The target is the addiction module toxin RelE from unclassified Candidatus Melainabacteria, possibly a single domain of it.

Target sequence: MNWQIIDYKFKKEIDNLPVQCKKKYAVFKYISEHSGLKGIGGYPGFKLEQLKGNLKGVYSVRLNIAYRVLFIVNEEKKLIEIYEVSKHEYNQ

Starting minibinder sequence: DEELERELRALRERRFRDMLAFAELWGNEEAVRVLERNPGIGRARLRRLARRIREDPEYRDLGDPLEFIDRLFTRLLREARRRHRRRRQ

Here is the predicted structure of the unmutated complex.
Amino acid sequence: MNWQIIDYKFKKEIDNLPVQCKKKYAVFKYISEHSGLKGIGGYPGFKLEQLKGNLKGVYSVRLNIAYRVLFIVNEEKKLIEIYEVSKHEYNQ
Amino acid sequence: DEELERELRALRERRFRDMLAFAELWGNEEAVRVLERNPGIGRARLRRLARRIREDPEYRDLGDPLEFIDRLFTRLLREARRRHRRRRQ
Repeated sequence: MNWQIIDYKFKKEIDNLPVQCKKKYAVFKYISEHSGLKGIGGYPGFKLEQLKGNLKGVYSVRLNIAYRVLFIVNEEKKLIEIYEVSKHEYNQ
Repeated sequence: DEELERELRALRERRFRDMLAFAELWGNEEAVRVLERNPGIGRARLRRLARRIREDPEYRDLGDPLEFIDRLFTRLLREARRRHRRRRQ
């Protein structure tokens, strides 16, 4: 059974990604759907991390140097819910 | 067995379509052509294609998903055969 990726709340953010990040997101979604968190962790370049502190239980992958996707994993239901799609600040 | 053969054929078709979809997403005409001419492309030839793709900065990131799909479906095909064997007991 494939995993379900819940990302409808972030459709605009995903659609507004740079072209190469959109392609990388498509790869992220494909891997997640077929292999879940294990597939993402084994795929080079995403740099999967589990966040700490206030975001304990949230995972992060990188689409490039600037863009991150945060998500929550439900292993029982095989669901990955997108929590945030964000641009890392350059210089503030 | 007909059911097993049907499942294996469906998996190989999905493998081809998924690879082709990524080649089309990147707009790499050579990758599209190679895959269409070789729907059942073997690992050695796929690796050579992926290696050439990685040499071009515009398409560099396409090689990884192609090889991922190959590994995924190798596993799915193997698992399908194992399920079929258990079911025949």

All structures and effects on binding here are a model's predictions, not measurements.

## Candidate 1

Should we expect the binder mutations R51A, D64G and L72D to change binding?

Result: Yes, for the better, and all three carry forward. In helix 4, Asp64 packs against target Tyr43, which Gly64 only grazes. Leu72 lies against target Tyr30 and His34, whereas Asp72 just brushes His34 and Ser35. Position 51, in helix 3, has no steady contact either way. These lighter contacts do not explain the gain, and no single mutation can take credit.

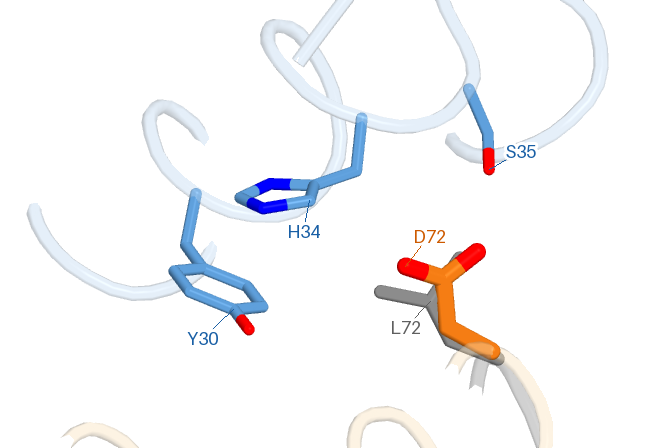
L72D near target Tyr30, His34 and Ser35, with the old side chain gray, the new one orange and target residues blue. Only one of the repeated predictions is pictured each time, with dashes for its possible hydrogen bonds; the description keeps to bonds found in a majority of the models.

## Candidate 2

After G64R, how well is the binder predicted to bind?

Result: Far less well than the best design so far. Arginine restores packing against target Tyr43, so more contact is not automatically better. A long, positive side chain may suit this lysine-rich target poorly.

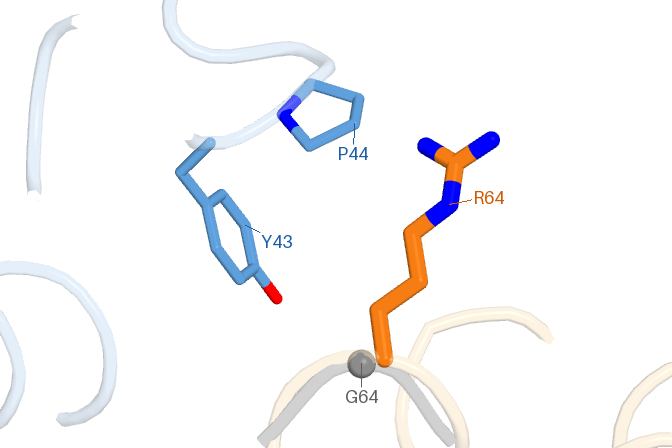
G64R beside target Tyr43 and Pro44.

## Candidate 3

Are F22R, E58D and I69R together favorable for predicted binding?

Result: No, highly unfavorable. Phe22, in helix 1, ordinarily covers target Ala26, Val27 and Tyr30, while Ile69, in helix 4, meets Tyr30. Loop residue Glu58 only skims target Gln20. The candidate cannot be placed reliably, perhaps because two charges now face a hydrophobic patch.

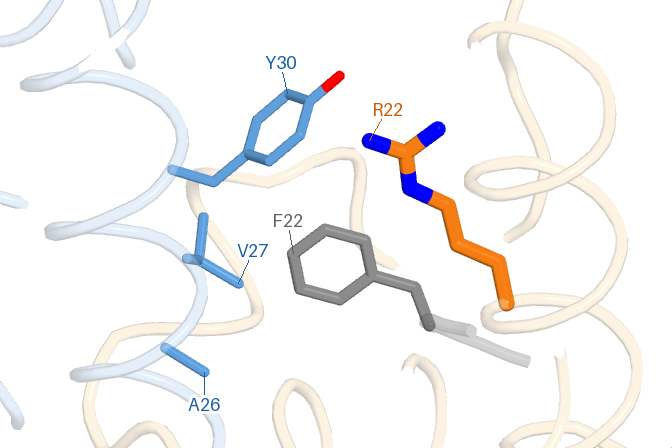
F22R overlaid on the earlier pose, with target Ala26, Val27 and Tyr30.

## Candidate 4

Is I69T modelled as a stronger or weaker binder than the best design so far?

Result: Much weaker. Isoleucine rests against target Tyr30, and with threonine the binding position becomes uncertain. Both branch near the backbone, so the ring probably needs isoleucine's larger, wholly nonpolar surface.

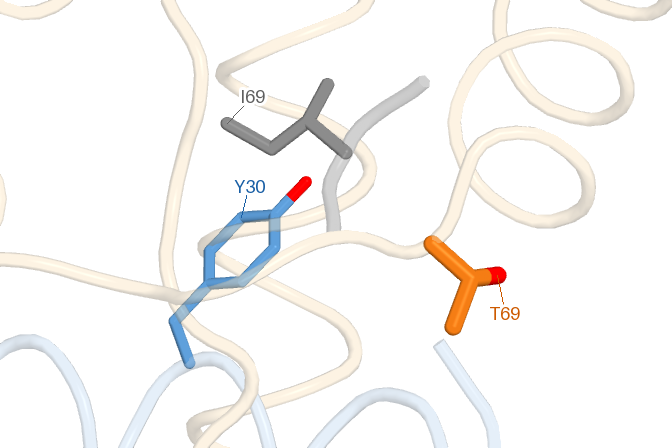
I69T overlaid on the earlier pose, with target Tyr30.

## Candidate 5

How is predicted binding affected by D18N, E58D and P65M?

Result: Very negatively. In helix 1, Asn18 keeps Asp18's packing against target Tyr30 but loses its hydrogen bond. Asp58 drifts from target Gln20. In helix 4, Met65 extends proline's contact with target Val27 to Tyr30 and Ile31, and binder Asp61 gains a salt bridge to target Lys24 and a hydrogen bond to Tyr43. The lost bond or methionine's bulk may outweigh these gains.

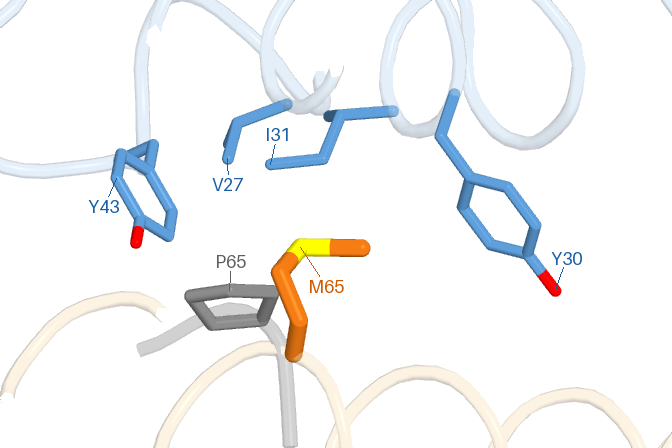
P65M among target Val27, Tyr30, Ile31 and Tyr43.

## Candidate 6

What happens to binding with L25Q?

Result: It likely drops sharply. Leu25, in helix 1, packs against target Lys23, whereas glutamine only brushes Lys23 and Ala26. Lysine has a hydrocarbon stem beneath its charge, which leucine probably covers better than a polar amide can.

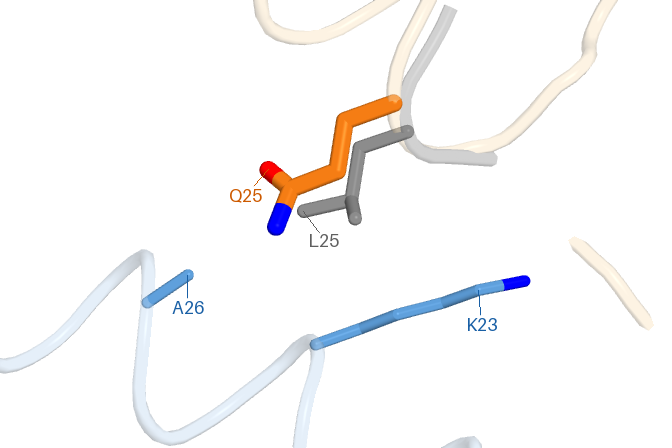
L25Q beside target Lys23 and Ala26.

## Candidate 7

Should we expect R14H to leave binding intact?

Result: No, it should be far worse. Arg14, in helix 1, hydrogen-bonds to target His34 in the best design so far. With the shorter histidine, no dependable arrangement emerges, though this does not show that the bond is essential.

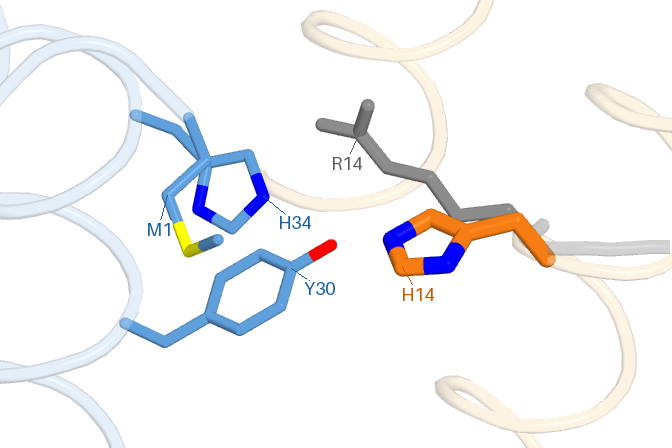
R14H overlaid on the earlier pose, with target Met1, Tyr30 and His34.

## Candidate 8

After D18E, L25M and P65T, how well does the binder bind?

Result: Probably far less well. Glu18 keeps the hydrogen bond to target Tyr30, Met25 reaches Ala26 as well as Lys23, and Thr65 still meets Val27. Binder Asp61 again engages target Lys24 and Tyr43. The contacts leave this loss unexplained.

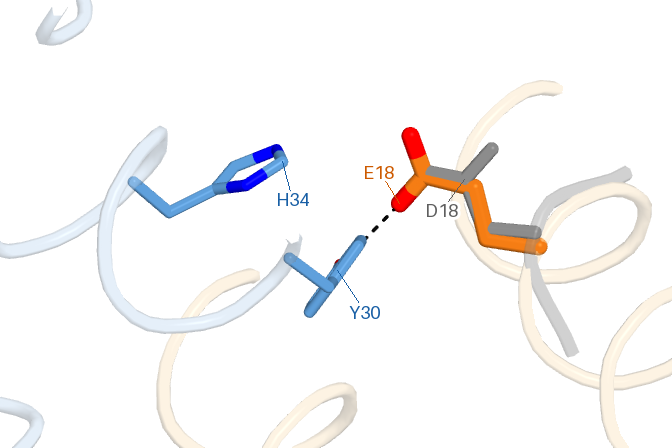
D18E beside target Tyr30 and His34.

## Candidate 9

Is W26E a favorable mutation for predicted binding?

Result: No, strongly unfavorable. Trp26, in helix 1, spans target Lys23 and Val27. Glutamate leaves the complex without a convincing arrangement, presumably because it cannot replace that broad hydrophobic cover.

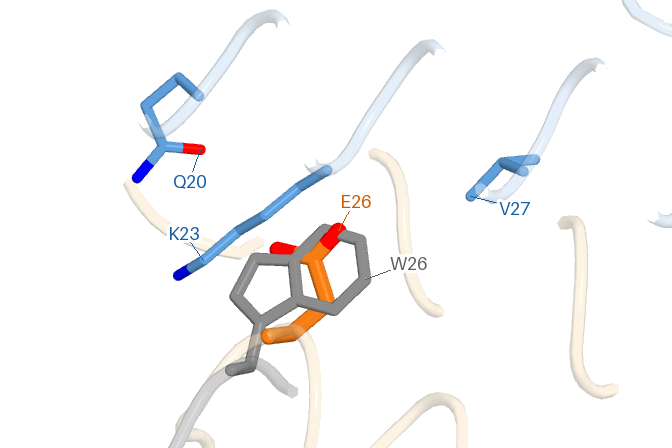
W26E near target Gln20, Lys23 and Val27.

## Candidate 10

Is P65V modelled as stronger or weaker than the best design so far?

Result: Stronger, and it carries forward. Valine keeps proline's packing against target Val27. Binder Asp61 gains a salt bridge to target Lys24 and hydrogen bonds to Tyr43, one involving backbone. Removing proline may let the start of helix 4 adjust. Yet similar Asp61 contacts accompany Met65 and Thr65 in poorer candidates, so valine's compact, nonpolar shape may matter too.

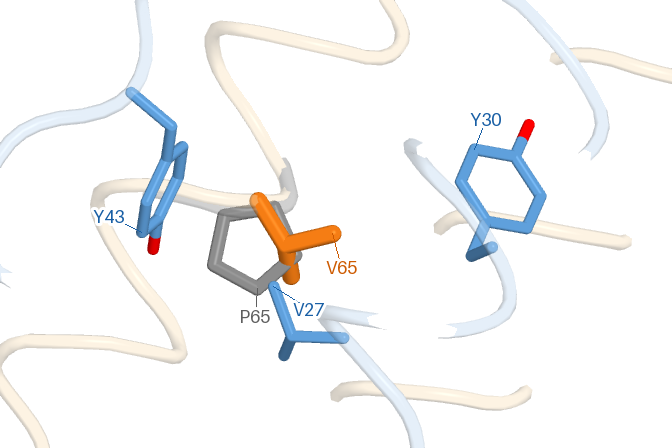
P65V near target Val27, Tyr30 and Tyr43.

## Candidate 11

How do F22Y, V65E and F68Q affect predicted binding?

Result: Very negatively. Phe22 and Val65 share target Val27, while Phe68, in helix 4, lies across target Tyr30, Ile31, His34 and Ser35. The candidate has no trustworthy placement. All three mutations add polarity to hydrophobic contacts, a plausible shared cause.

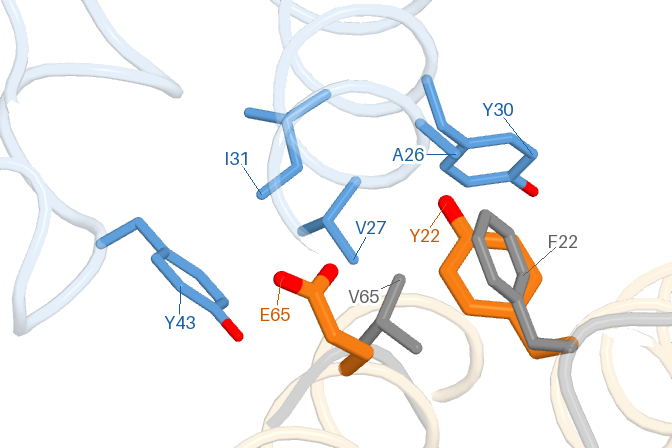
F22Y and V65E overlaid on the earlier pose, with target Ala26, Val27, Tyr30, Ile31 and Tyr43.

## Candidate 12

What happens to binding with R14M, D18E and F22L?

Result: It likely falls steeply. Met14 loses what is now only a faint touch on target His34, and Glu18 still bonds to Tyr30. Leu22 holds none of phenylalanine's contacts, suggesting that hydrophobicity without the ring is insufficient. At target Tyr43, binder Val65 gains a backbone hydrogen bond while Asp61 loses a hydrogen bond.

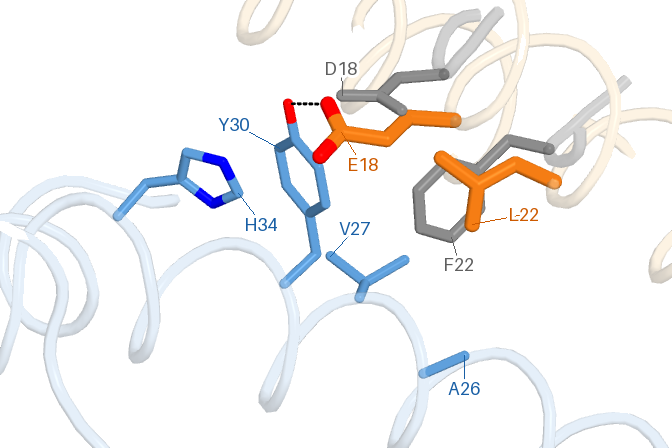
D18E and F22L near target Ala26, Val27, Tyr30 and His34.

## Candidate 13

Should we expect R14Q to change binding or leave it intact?

Result: Leave it about intact, and the best design so far stays. Arg14 only grazes target His34 here, so glutamine's lack of steady contact seems to cost little. Histidine's poor showing in the earlier design may reflect its shape or the hydrogen bond at stake there.

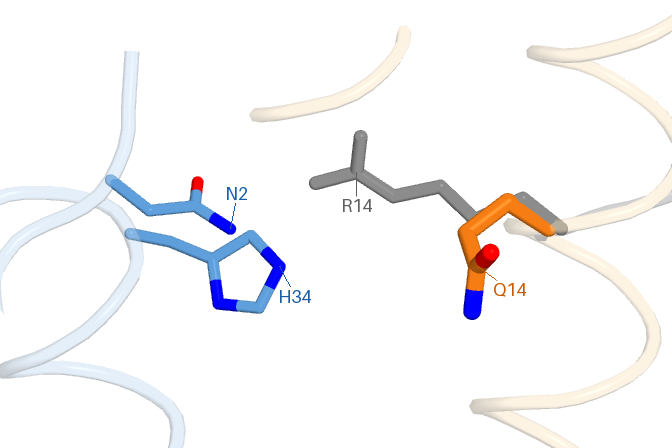
R14Q near target Asn2 and His34.

## Candidate 14

After L25Q, G64V and V65W, how well does the binder bind?

Result: Probably much less well. Val64 packs against target Tyr43, Trp65 reaches Tyr30 as well as Val27, and binder Trp26 gains a backbone hydrogen bond to target Lys23. However, Gln25 loosens the packing on Lys23, and binder Asp61 loses its backbone hydrogen bond with Tyr43. L25Q is harmful alone earlier, so the added bulk need not be responsible.

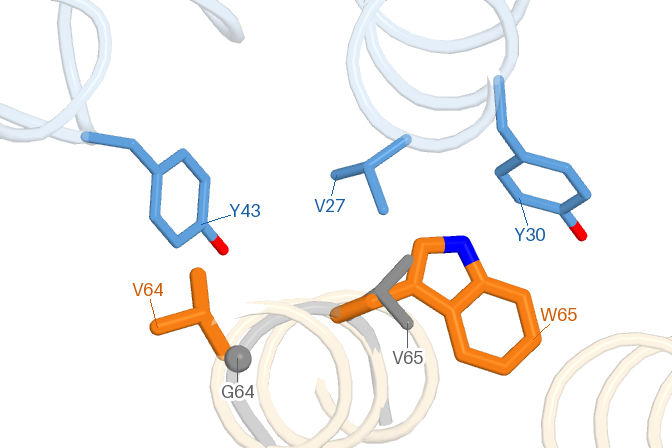
V65W and G64V near target Val27, Tyr30 and Tyr43.

## Candidate 15

Do F22W, E58L and D61H favor predicted binding?

Result: No, they are very unfavorable. Trp22 keeps phenylalanine's partners and Leu58 still skims target Gln20, but binder Leu25 loses its packing on target Lys23. In helix 4, His61 retains the hydrogen bonds to target Tyr43 without the salt bridge to Lys24. The missing charge or the larger ring at 22 could be responsible.

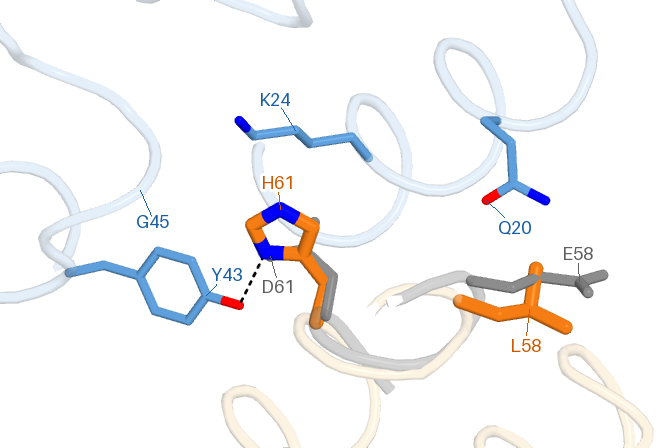
D61H and E58L near target Gln20, Lys24, Tyr43 and Gly45.

## Candidate 16

With Val65 now present, is W26E modelled as stronger or weaker than the best design so far?

Result: Much weaker. Glu26 forms a salt bridge with target Lys23 but gives up tryptophan's packing on Lys23 and Val27. Binder Asp61 also loses a hydrogen bond to target Tyr43, and binder Phe68 leaves target Ser35. An exposed charge pair apparently cannot repay the lost packing.

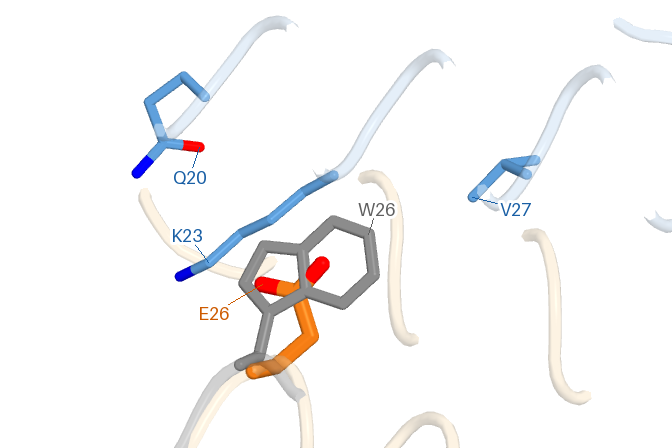
W26E beside target Gln20, Lys23 and Val27.

## Candidate 17

How is predicted binding affected by D18Q?

Result: Negatively. Glutamine both packs against and hydrogen-bonds to target Tyr30, as aspartate does, so the contacts give no explanation. Aspartate's short reach and charge may both help, since asparagine and glutamate also appear only in poorer candidates, albeit with other mutations.

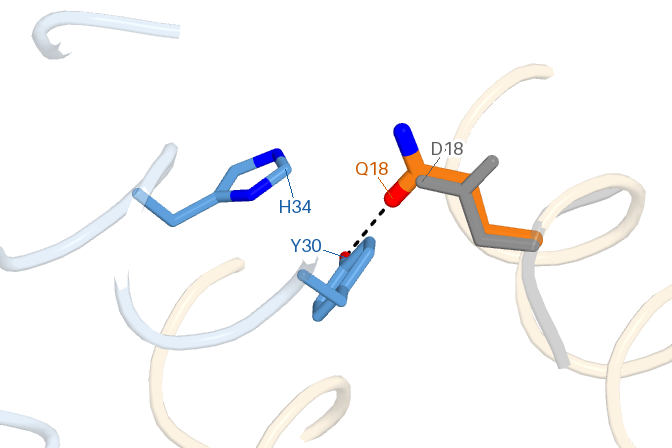
D18Q beside target Tyr30 and His34.

## Candidate 18

What happens to binding with R14M, F22R and D72P?

Result: It likely plunges, and no reliable placement is found. Arg14 and Asp72 have only slight contacts around target His34 to lose. Arg22, however, puts a charge where phenylalanine covers target Ala26, Val27 and Tyr30, and proline may distort helix 4. Their effects cannot be separated.

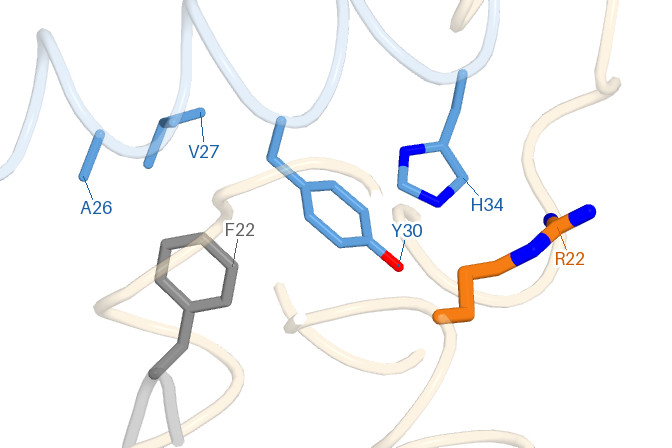
F22R overlaid on the earlier pose, with target Ala26, Val27, Tyr30 and His34.

## What the predictions favor

The best design overall is candidate 10, carrying R51A, D64G, P65V and L72D. It has a confidently modelled interface and is predicted to bind better than the starting design.

Final sequence: DEELERELRALRERRFRDMLAFAELWGNEEAVRVLERNPGIGRARLRRLAARIREDPEYRDLGGVLEFIDRDFTRLLREARRRHRRRRQ

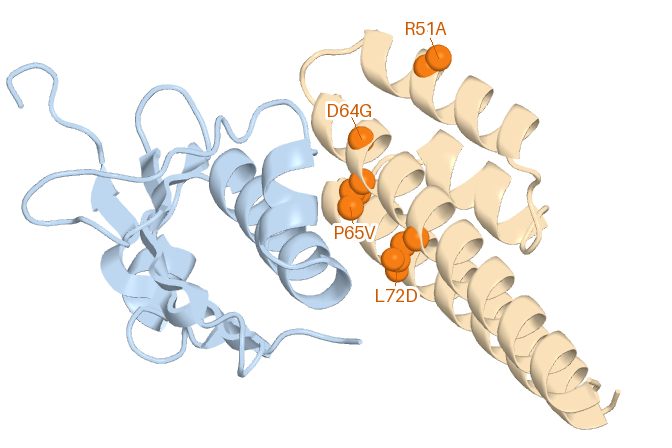
The final complex, with the target pale blue, the binder pale orange and side chains that differ from the start as orange spheres.

The predictions favor hydrophobic cover, from binder helices 1 and 4, over the target's helical surface around Lys23, Val27, Tyr30 and Ile31. Single mutations support Leu25, Trp26 and Ile69 as large nonpolar side chains, and Val65 as a compact one. Phe22 and Phe68 supply broad aromatic contacts, though both are only tested alongside other mutations.

Two short acidic binder residues complete the interface: Asp18 bonds to target Tyr30, and Asp61 to target Lys24 and Tyr43. Binder position 64 does better with glycine than arginine, and position 14 tolerates glutamine in the final design.

The predictions argue against putting polar or charged groups into the hydrophobic patch, trading packing for a salt bridge, or adding bulk merely to touch more of the target.